# An antibody Fv against a Bacillus cereus YncE family protein

The target is a YncE family protein from Bacillus cereus, possibly a single domain of it.

Target sequence: PFGIALSPNGLTAYVTNFGDNTVSIVNLTTQIITGTIPTFNFPVDIAISPDGLTAYVTNVGDNTVSIVNLTTQAITGTIPAFNFPAYLTLSPNGLTAYVTNHTGNTVSIVSLTTQAITGTISGFN

Starting Fv: VH: EVKLLESGPGLVQPSQTLSLTCTVSGFSLTSYRVSWVRQPPGKGLEWIAAINQQGNTFYNSALKSRLSINRDTSKSQVFLKMNSLQTEDTAIYFCTRAPNRKSPAYWGPGTMVTVSS VL: DIQMTQSPPSLSASLGDKVTITCQASQDIFEILAWYQQKPGKAPRQLIRYISDLDLGTPSRFSGSGSGRDFSFSISNVASEDIASYYCLQFKLPSTFGAGTKLEIK

Co-folded model of the target and the binder:
């Protein structure tokens, strides 16, 4: 496992399984894995929207970010064209994501409304 | 049992379009990516294209303008097209399923494609 | 596309020798690297995935190591059945094979 994120209510955790290409769903009250979301591509980091309804998962295997509906527990979309997307975080309002690109030492700025990269911050080391 | 089997025309002429089919069994195309790899006679392996579990496509950048990969998940088939064939495209073409931590890679036996007048 | 520089292009070894093949990636590929064996006229066979994890049926004399961009593959106690070509593969998408190493027994 590489990444973990908590639902805003603190009752559920989501854990990325890099080698299995899955995300585990964990009930934190019982401390039991209750489900698995399949078909990622070497997932590393995960973040959950403030409303708890959407997750975003970095895939270093194909340089994408997956969009996950947490009610249906399914991938519903993909944002392409990152460059070794290692880590991500969301703005407090949940409308923007910031994704580190390990290759090229940049940060992509992602509009979560349009589900598209809108800018790039350069100059990191 | 996981199996992959390539089929194709064998002999084609220059400038024509190559159409290859990979028929798979023992797994779902929505669970595993499938790639095409070729090997010209006496030369090394060259990765050329893949389609991932979600149906997104990826291509070797040197060949991308001539390639198209797609699939029919209900028939368990992956298709490769390559336009504007030249004699340098003569090769054995393999389809292969990528590994994960719990499962190894699997390869078809390959199909020979000869591009000649 | 990520380039994979594999060396040497060929090796000649005696039975019982240890041989080592290297691959260097043009950028960090994490641990997404596999090693393949191909005997003449056959489809390639994966021996090792994730740098060092031996596939089922791979003899323990085969090993892999490395990290990031620099990777090594070794055969200890080379046997006659090891005559083959060997390839590294970085298997992010798009994927890339190394140019290959032909192993012969003298």
């Amino acid at each position: 496992p590489f990444g973990i994120a908590l639902s805003p209510n603190g009752l559920t955790a989501y854990v990325t399984n890099f080698g299995d290409n899955t995300v585990s769903i964990v009930n934190l009250t019982t401390q039991i894995i209750t489900g698995t979301i399949p078909t990622f591509n070497f997932p590393v980091d995960i973040a959950i929207s403030p409303d708890g309804l959407t997750a975003y998962v970095t895939n270093v295997g194909d340089n994408t970010v997956s969009i996950v509906n947490l009610t249906t527990q399914a991938i519903t979309g993909t944002i392409p064209a990152f460059n070794f997307p290692a880590y991500l975080t969301l703005s407090p309002n949940g409308l923007t994501a910031y994704v580190t690109n390990h290759t090229g030492n940049t940060v992509s700025i992602v509009s979560l409304t349009t589900q598209a990269i809108t800018g790039t911050i350069s100059g990191f080391n | 049992e996981v199996k992959l089997l390539e089929s194709g025309p064998g002999l084609v002429q220059p400038s024509q379009t190559l159409s290859l089919t990979c028929t798979v069994s023992g797994f779902s195309l929505t669970s595993y990516r499938v790639s095409w790899v070729r090997q010209p006679p006496g030369k090394g392996l060259e990765w050329i294209a893949a389609i991932n579990q979600q149906g997104n496509t990826f291509y070797n950048s040197a060949l991308k303008s001539r390639l198209s990969i797609n699939r029919d998940t209900s028939k368990s088939q992956v298709f490769l097209k390559m336009n504007s064939l030249q004699t340098e495209d003569t090769a054995i073409y393999f389809c292969t399923r990528a590994p994960n931590r719990k499962s190894p890679a699997y390869w078809g036996p390959g199909t020979m494609v000869t591009v000649s007048s | 596309d990520i380039q994979m520089t594999q060396s040497p292009p060929s090796l000649s070894a005696s039975l019982g020798d240890k041989v080592t093949i290297t691959c260097q990636a043009s950028q960090d590929i994490f641990e997404i690297l596999a090693w393949y064996q191909q005997k003449p006229g056959k489809a390639p066979r994966q021996l090792i995935r994730y740098i060092s994890d031996l596939d089922l049926g791979t003899p323990s004399r085969f090993s892999g190591s490395g990290s990031g961009r620099d990777f090594s593959f070794s055969i200890s106690n080379v046997a006659s059945e090891d005559i083959a070509s060997y390839y590294c593969l970085q298997f992010k998408l798009p994927s890339t094979f190394g140019a290959g190493t032909k192993l012969e027994i003298k």

Numbering is sequential along each chain rather than by an antibody scheme. The site combines an aromatic patch (Phe2, Phe18, Phe42 and Phe84), which faces the light chain, with a more polar surface that includes Asp20, Thr39, Asn41 and Asp62. All structures and binding effects here are computed, not measured, and may be mistaken.

## The light chain around target Phe42

The first mutant, light-chain F91S in CDR-L3, is predicted to bind more weakly than the starting design. Phe91 rests against target Phe42, whereas the serine mutant cannot be placed reliably on the target. A small hydroxyl side chain probably cannot replace that ring contact.

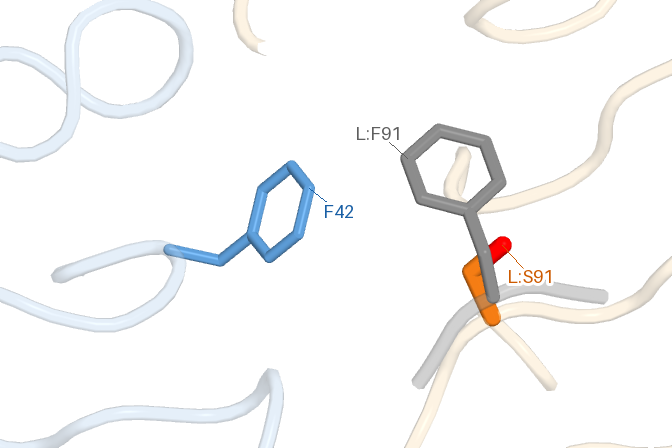
Light-chain F91S beside target Phe42, with the old side chain gray, the new one orange and the target blue. Throughout, dashed lines are the polar contacts of just the one model drawn; some don't hold up in repeat predictions, and the text doesn't count them.

Light-chain I32W, in CDR-L1, also weakens predicted binding. Ile32 touches target Phe18 and Phe42, and with tryptophan no dependable binding mode emerges. The indole may be too large for the space, despite its aromatic neighbours.

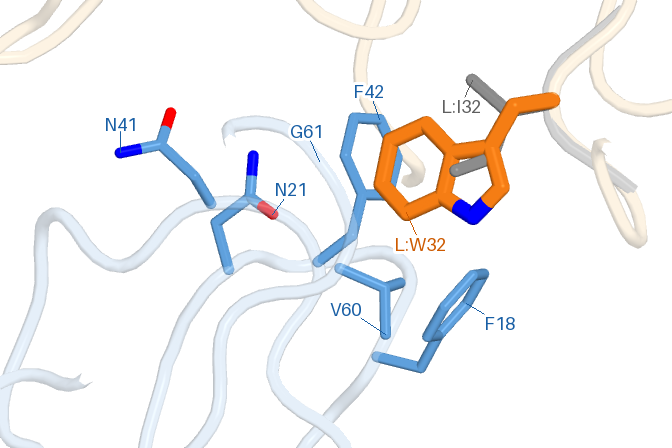
Light-chain I32W laid onto the earlier pose, with target Phe18, Phe42 and Val60.

With light-chain Y50L, in CDR-L2, the Fv is predicted to bind more tightly, making this mutant the running best. Leucine keeps tyrosine's contact with target Phe42, and light-chain Ile32 now reaches target Val60. A smaller nonpolar side chain may let the neighbouring loops settle closer.

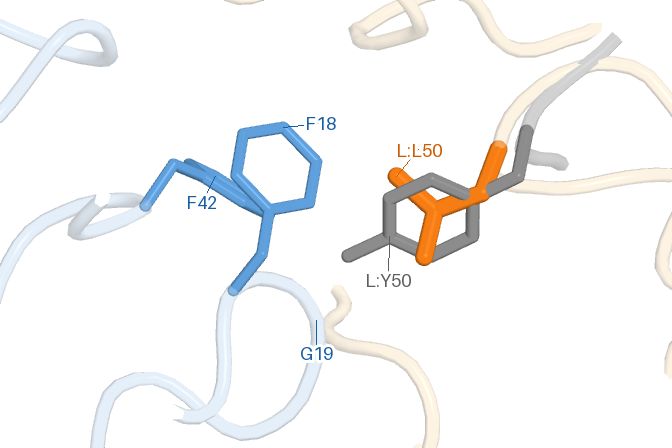
Light-chain Y50L with target Phe18, Gly19 and Phe42.

## The heavy-chain loops and the aromatic patch

Heavy-chain A98G, in CDR-H3, is predicted to bind more weakly than the running best. Neither residue touches the target consistently, so contacts do not explain the result. Glycine may make the loop too flexible.

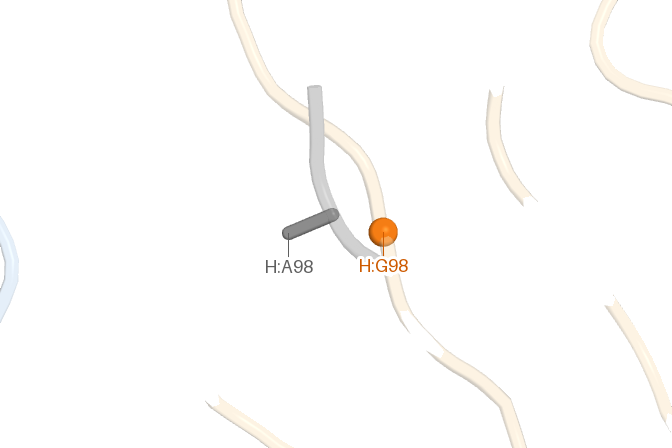
Heavy-chain A98G, with no target residue near enough to draw.

Pairing heavy-chain R33L in CDR-H1 with light-chain D28R in CDR-L1 leaves predicted binding about the same, and neither is kept. Arg33 hydrogen-bonds to target Asn41, while Asp28 lies against target Phe84 and His102 and hydrogen-bonds to the latter. Both replacements only graze those partners, suggesting that these contacts matter little, although opposing effects could cancel.

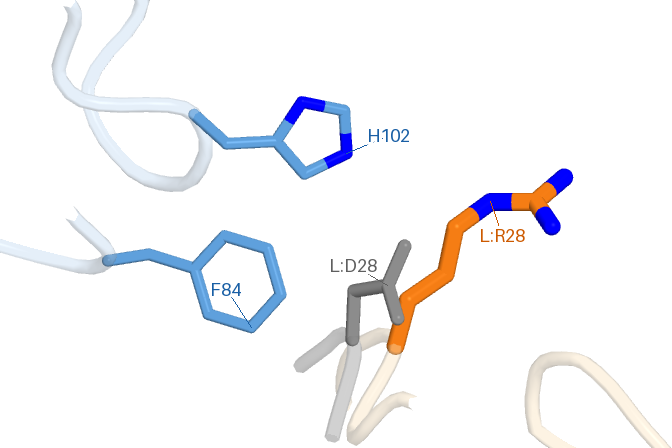
Light-chain D28R with target Phe84 and His102.

The mutant combining heavy-chain R101H in CDR-H3 with light-chain L50V is predicted to bind far more weakly. Histidine preserves arginine's backbone hydrogen bond and packing with target Gly19. Valine, shorter than leucine, loses steady contact with target Phe42, and light-chain Ile32 leaves target Val60. The lost packing is a plausible cause, but neither substitution is tested alone.

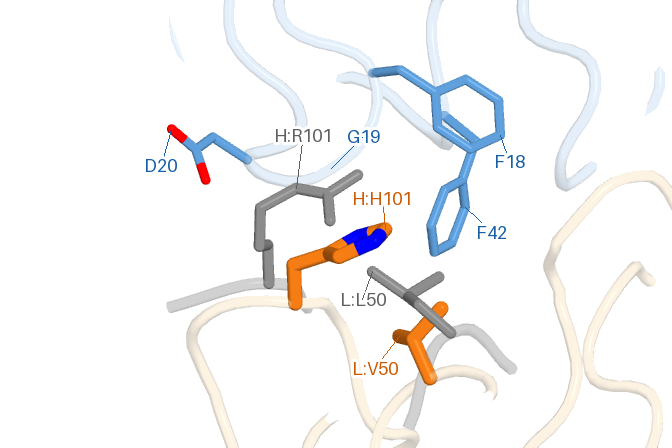
Heavy-chain R101H and light-chain L50V with target Phe18, Gly19, Asp20 and Phe42.

Light-chain F30M, in CDR-L1, tightens predicted binding and joins Y50L in the running best. Methionine keeps phenylalanine's contacts with target Phe2, Phe18 and Phe84 and adds Val44 and Val60. Its flexible chain may follow this nonpolar surface better than a rigid ring. The gain comes even though light-chain Asp28 loses target His102 and light-chain Ile32 loses target Val60.

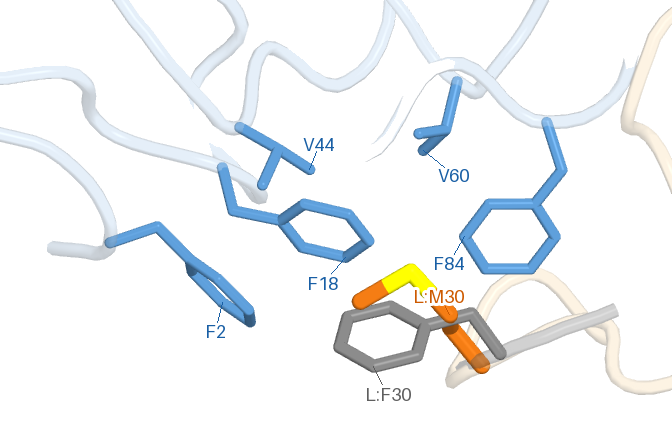
Light-chain F30M among target Phe2, Phe18, Val44, Val60 and Phe84.

Light-chain D28Y makes little difference to predicted binding, so aspartate stays. Asp28 now touches only target Phe84, and tyrosine reaches His102 as well. Extra contact here seems to be worth little.

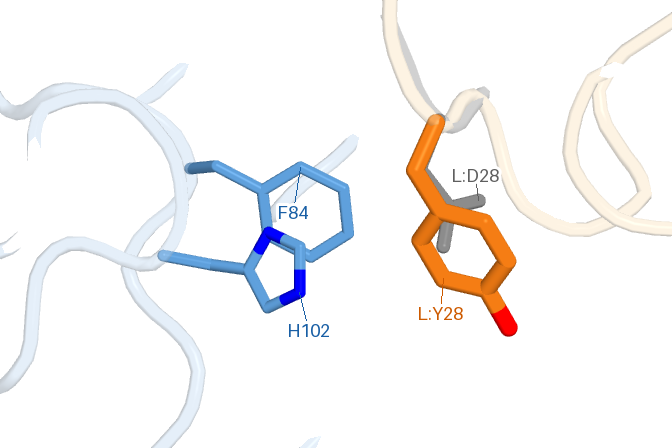
Light-chain D28Y with target Phe84 and His102.

Together, heavy-chain N52H in CDR-H2 and heavy-chain R101N give a mutant predicted to bind far more weakly. Position 52 trades its hydrogen bond to target Asp62 for packing against target Asn41, which loses its bond to heavy-chain Arg33. Asn101 retains the contacts with target Gly19 and adds Asp20. The disturbed hydrogen bonds may be responsible, but so may the removal of Arg101, whose charge could complement nearby Asp20.

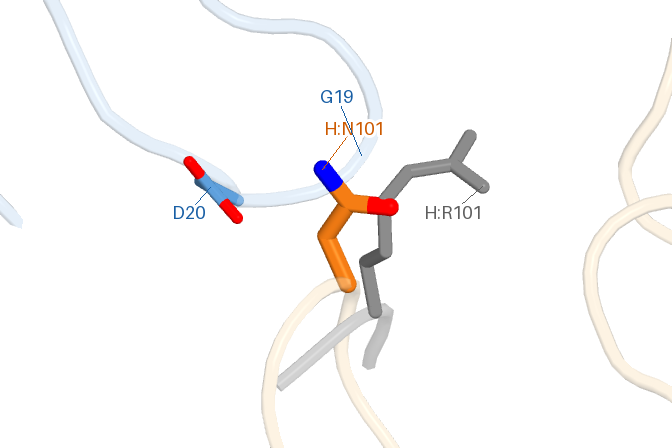
Heavy-chain R101N with target Gly19 and Asp20.

Heavy-chain N100D in CDR-H3 plus light-chain I32R also weakens predicted binding greatly. Asn100 only brushes target Gly19, Asp20 and Asn21, while Ile32 sits against target Phe18 and Phe42. The mutant has no trustworthy modelled position. An acid near Asp20 and a long, charged side chain among phenylalanines could each be costly.

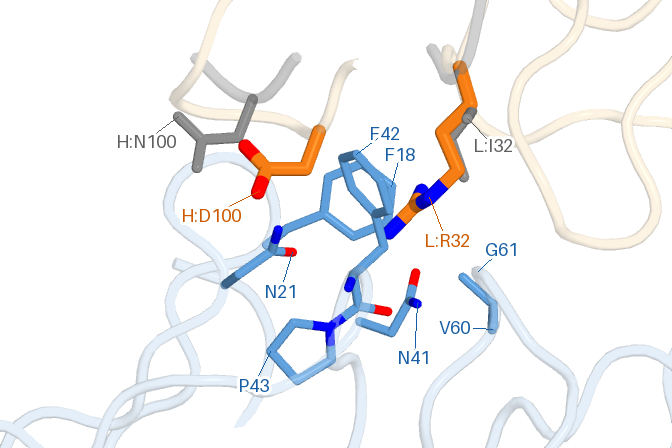
Light-chain I32R and heavy-chain N100D laid onto the earlier pose, with target Phe18, Asn21 and Phe42.

Light-chain I32F alone is predicted to bind far more weakly. Isoleucine's contacts with target Phe18 and Phe42 again give way to an uncertain complex. Since phenylalanine is nonpolar too, size or shape is the likelier problem, which also fits tryptophan and arginine.

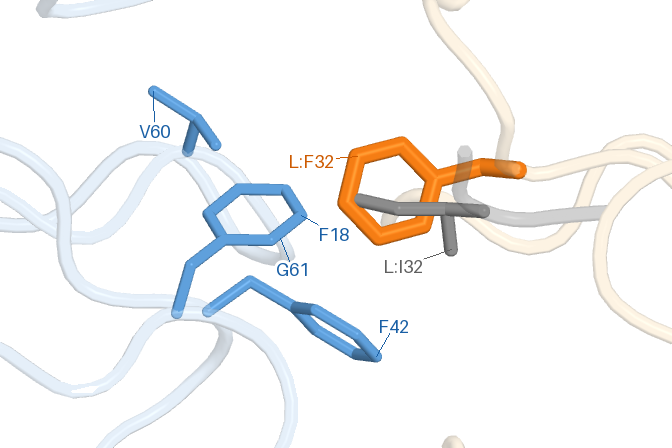
Light-chain I32F with target Phe18, Phe42, Val60 and Gly61.

## CDR-L3, CDR-H1 and CDR-H2 along the target's loops

Light-chain K92S, in CDR-L3, leaves predicted binding essentially unchanged and is not carried forward. Serine still touches target Gly61 but lacks lysine's hydrogen bond to the Val60 backbone. Shifts elsewhere may compensate: heavy-chain Arg33 moves its hydrogen bond from target Asn41 to the Gly61 backbone, and heavy-chain Gln53 takes up Asn41.

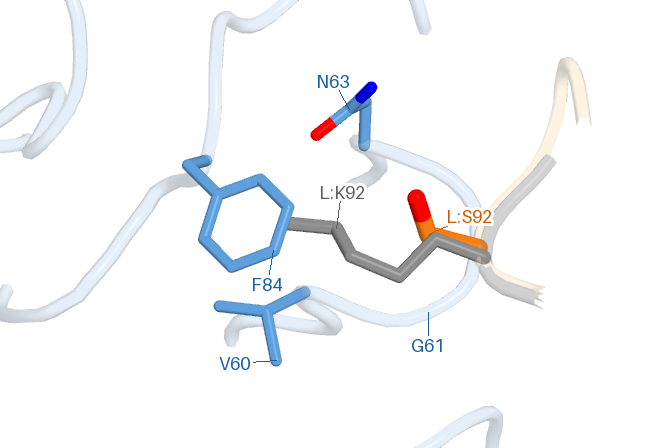
Light-chain K92S with target Val60, Gly61, Asn63 and Phe84.

Heavy-chain F58Y in CDR-H2 with light-chain K92I is predicted to bind more tightly, and both enter the running best. Tyrosine keeps the ring against target Asp62 and adds a hydrogen bond to its backbone, presumably through the hydroxyl. Ile92 gives up lysine's bond and merely skims target Val60, Gly61 and Asn63.

Elsewhere, the light-chain Leu93 backbone gains a bond to target Asn63, light-chain Gln27 meets target Thr103, and heavy-chain Gln53 replaces Arg33 at target Asn41. The hydroxyl is an appealing explanation, but the credit cannot be divided.

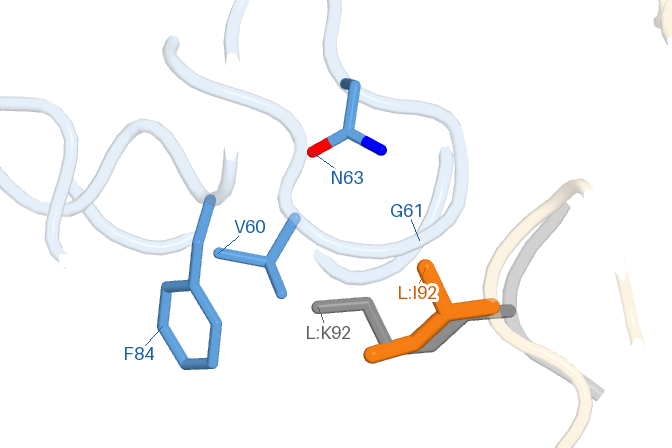
Light-chain K92I with target Val60, Gly61, Asn63 and Phe84.

Heavy-chain S31D, in CDR-H1, is predicted to bind about as tightly as the running best, which keeps serine. Aspartate rests on target Thr39, which serine hardly reaches, but forms no hydrogen bond that might repay partly burying a charge.

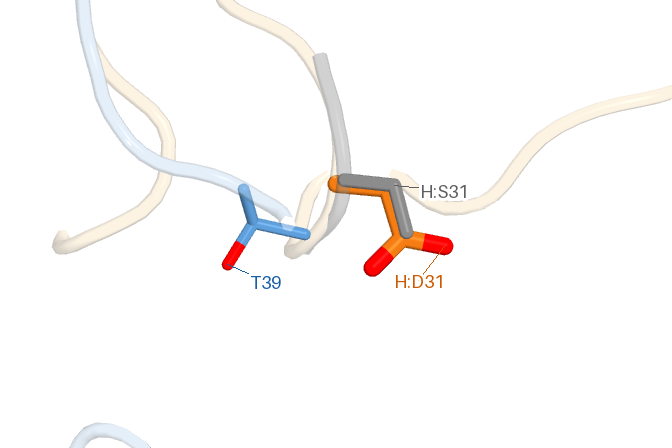
Heavy-chain S31D beside target Thr39.

Predicted binding weakens with light-chain F91E. The ring contact with target Phe42 disappears and glutamate only grazes target Gly61, although light-chain Ile92 gains contact with target Val60. As with serine, a polar side chain seems a poor partner for Phe42.

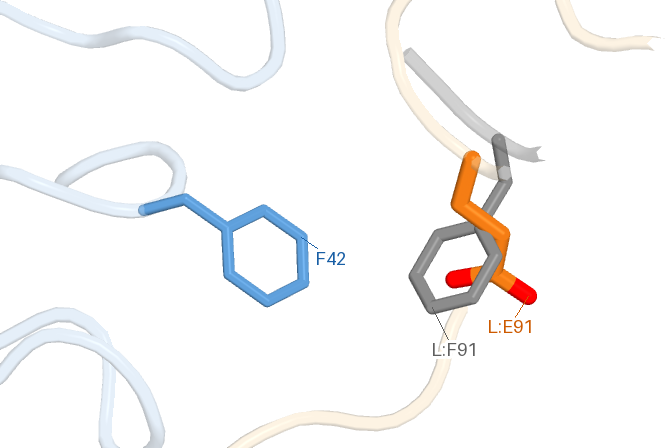
Light-chain F91E beside target Phe42.

The mutant with heavy-chain R33N and N56V is predicted to bind more tightly and becomes the running best. In CDR-H2, Asn56 scarcely meets target Thr64, Thr78 and Pro80, whereas valine settles against Pro80's nonpolar ring. Asn33 loses arginine's bond to the target Gly61 backbone and only brushes target Asn41, which also loses its bond to heavy-chain Gln53. The new packing may outweigh these losses, though neither substitution is isolated.

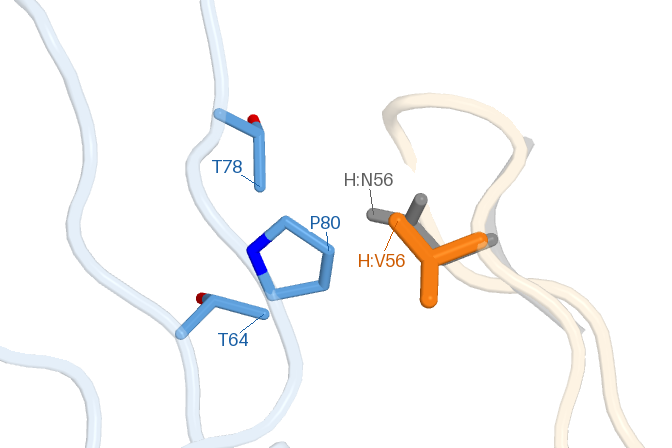
Heavy-chain N56V with target Thr64, Thr78 and Pro80.

## The interface as a whole

The best design carries heavy-chain R33N, N56V and F58Y and light-chain F30M, Y50L and K92I. It is predicted to bind far more tightly than the start, with a confidently modelled interface.

Final Fv: VH: EVKLLESGPGLVQPSQTLSLTCTVSGFSLTSYNVSWVRQPPGKGLEWIAAINQQGVTYYNSALKSRLSINRDTSKSQVFLKMNSLQTEDTAIYFCTRAPNRKSPAYWGPGTMVTVSS VL: DIQMTQSPPSLSASLGDKVTITCQASQDIMEILAWYQQKPGKAPRQLIRLISDLDLGTPSRFSGSGSGRDFSFSISNVASEDIASYYCLQFILPSTFGAGTKLEIK

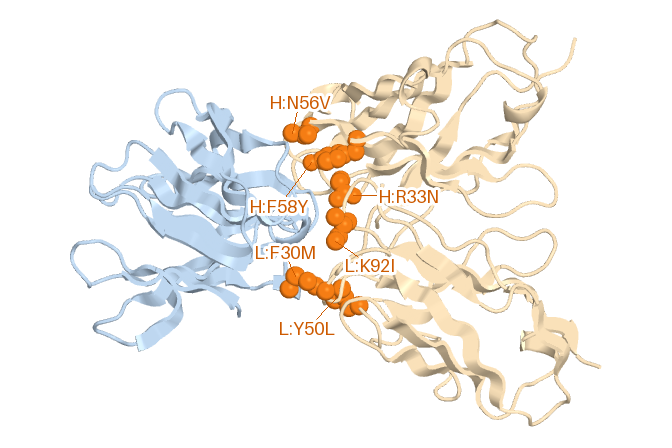
The final complex, with the target pale blue, the binder pale orange and the changed side chains as orange spheres.

The predictions favor well-fitted nonpolar light-chain residues over the target's aromatic patch: flexible methionine at 30, isoleucine at 32, and leucine at 50 and phenylalanine at 91 against Phe42. On the heavy chain they favor Asn52 and Tyr58 hydrogen-bonding to target Asp62, Val56 on target Pro80, and Arg101 beside target Gly19, although that evidence comes from paired substitutions. The salt bridge from heavy-chain Lys102 to target Asp20 and the backbone bond from light-chain Leu93 to target Gly61 appear in both the starting and final models, but are untested.

The predictions disfavor bulkier residues at light-chain 32, polar ones at light-chain 91, glycine at heavy-chain 98 and possibly anything shorter than leucine at light-chain 50. Added contact at light-chain 28 or heavy-chain 31 brings no clear predicted gain.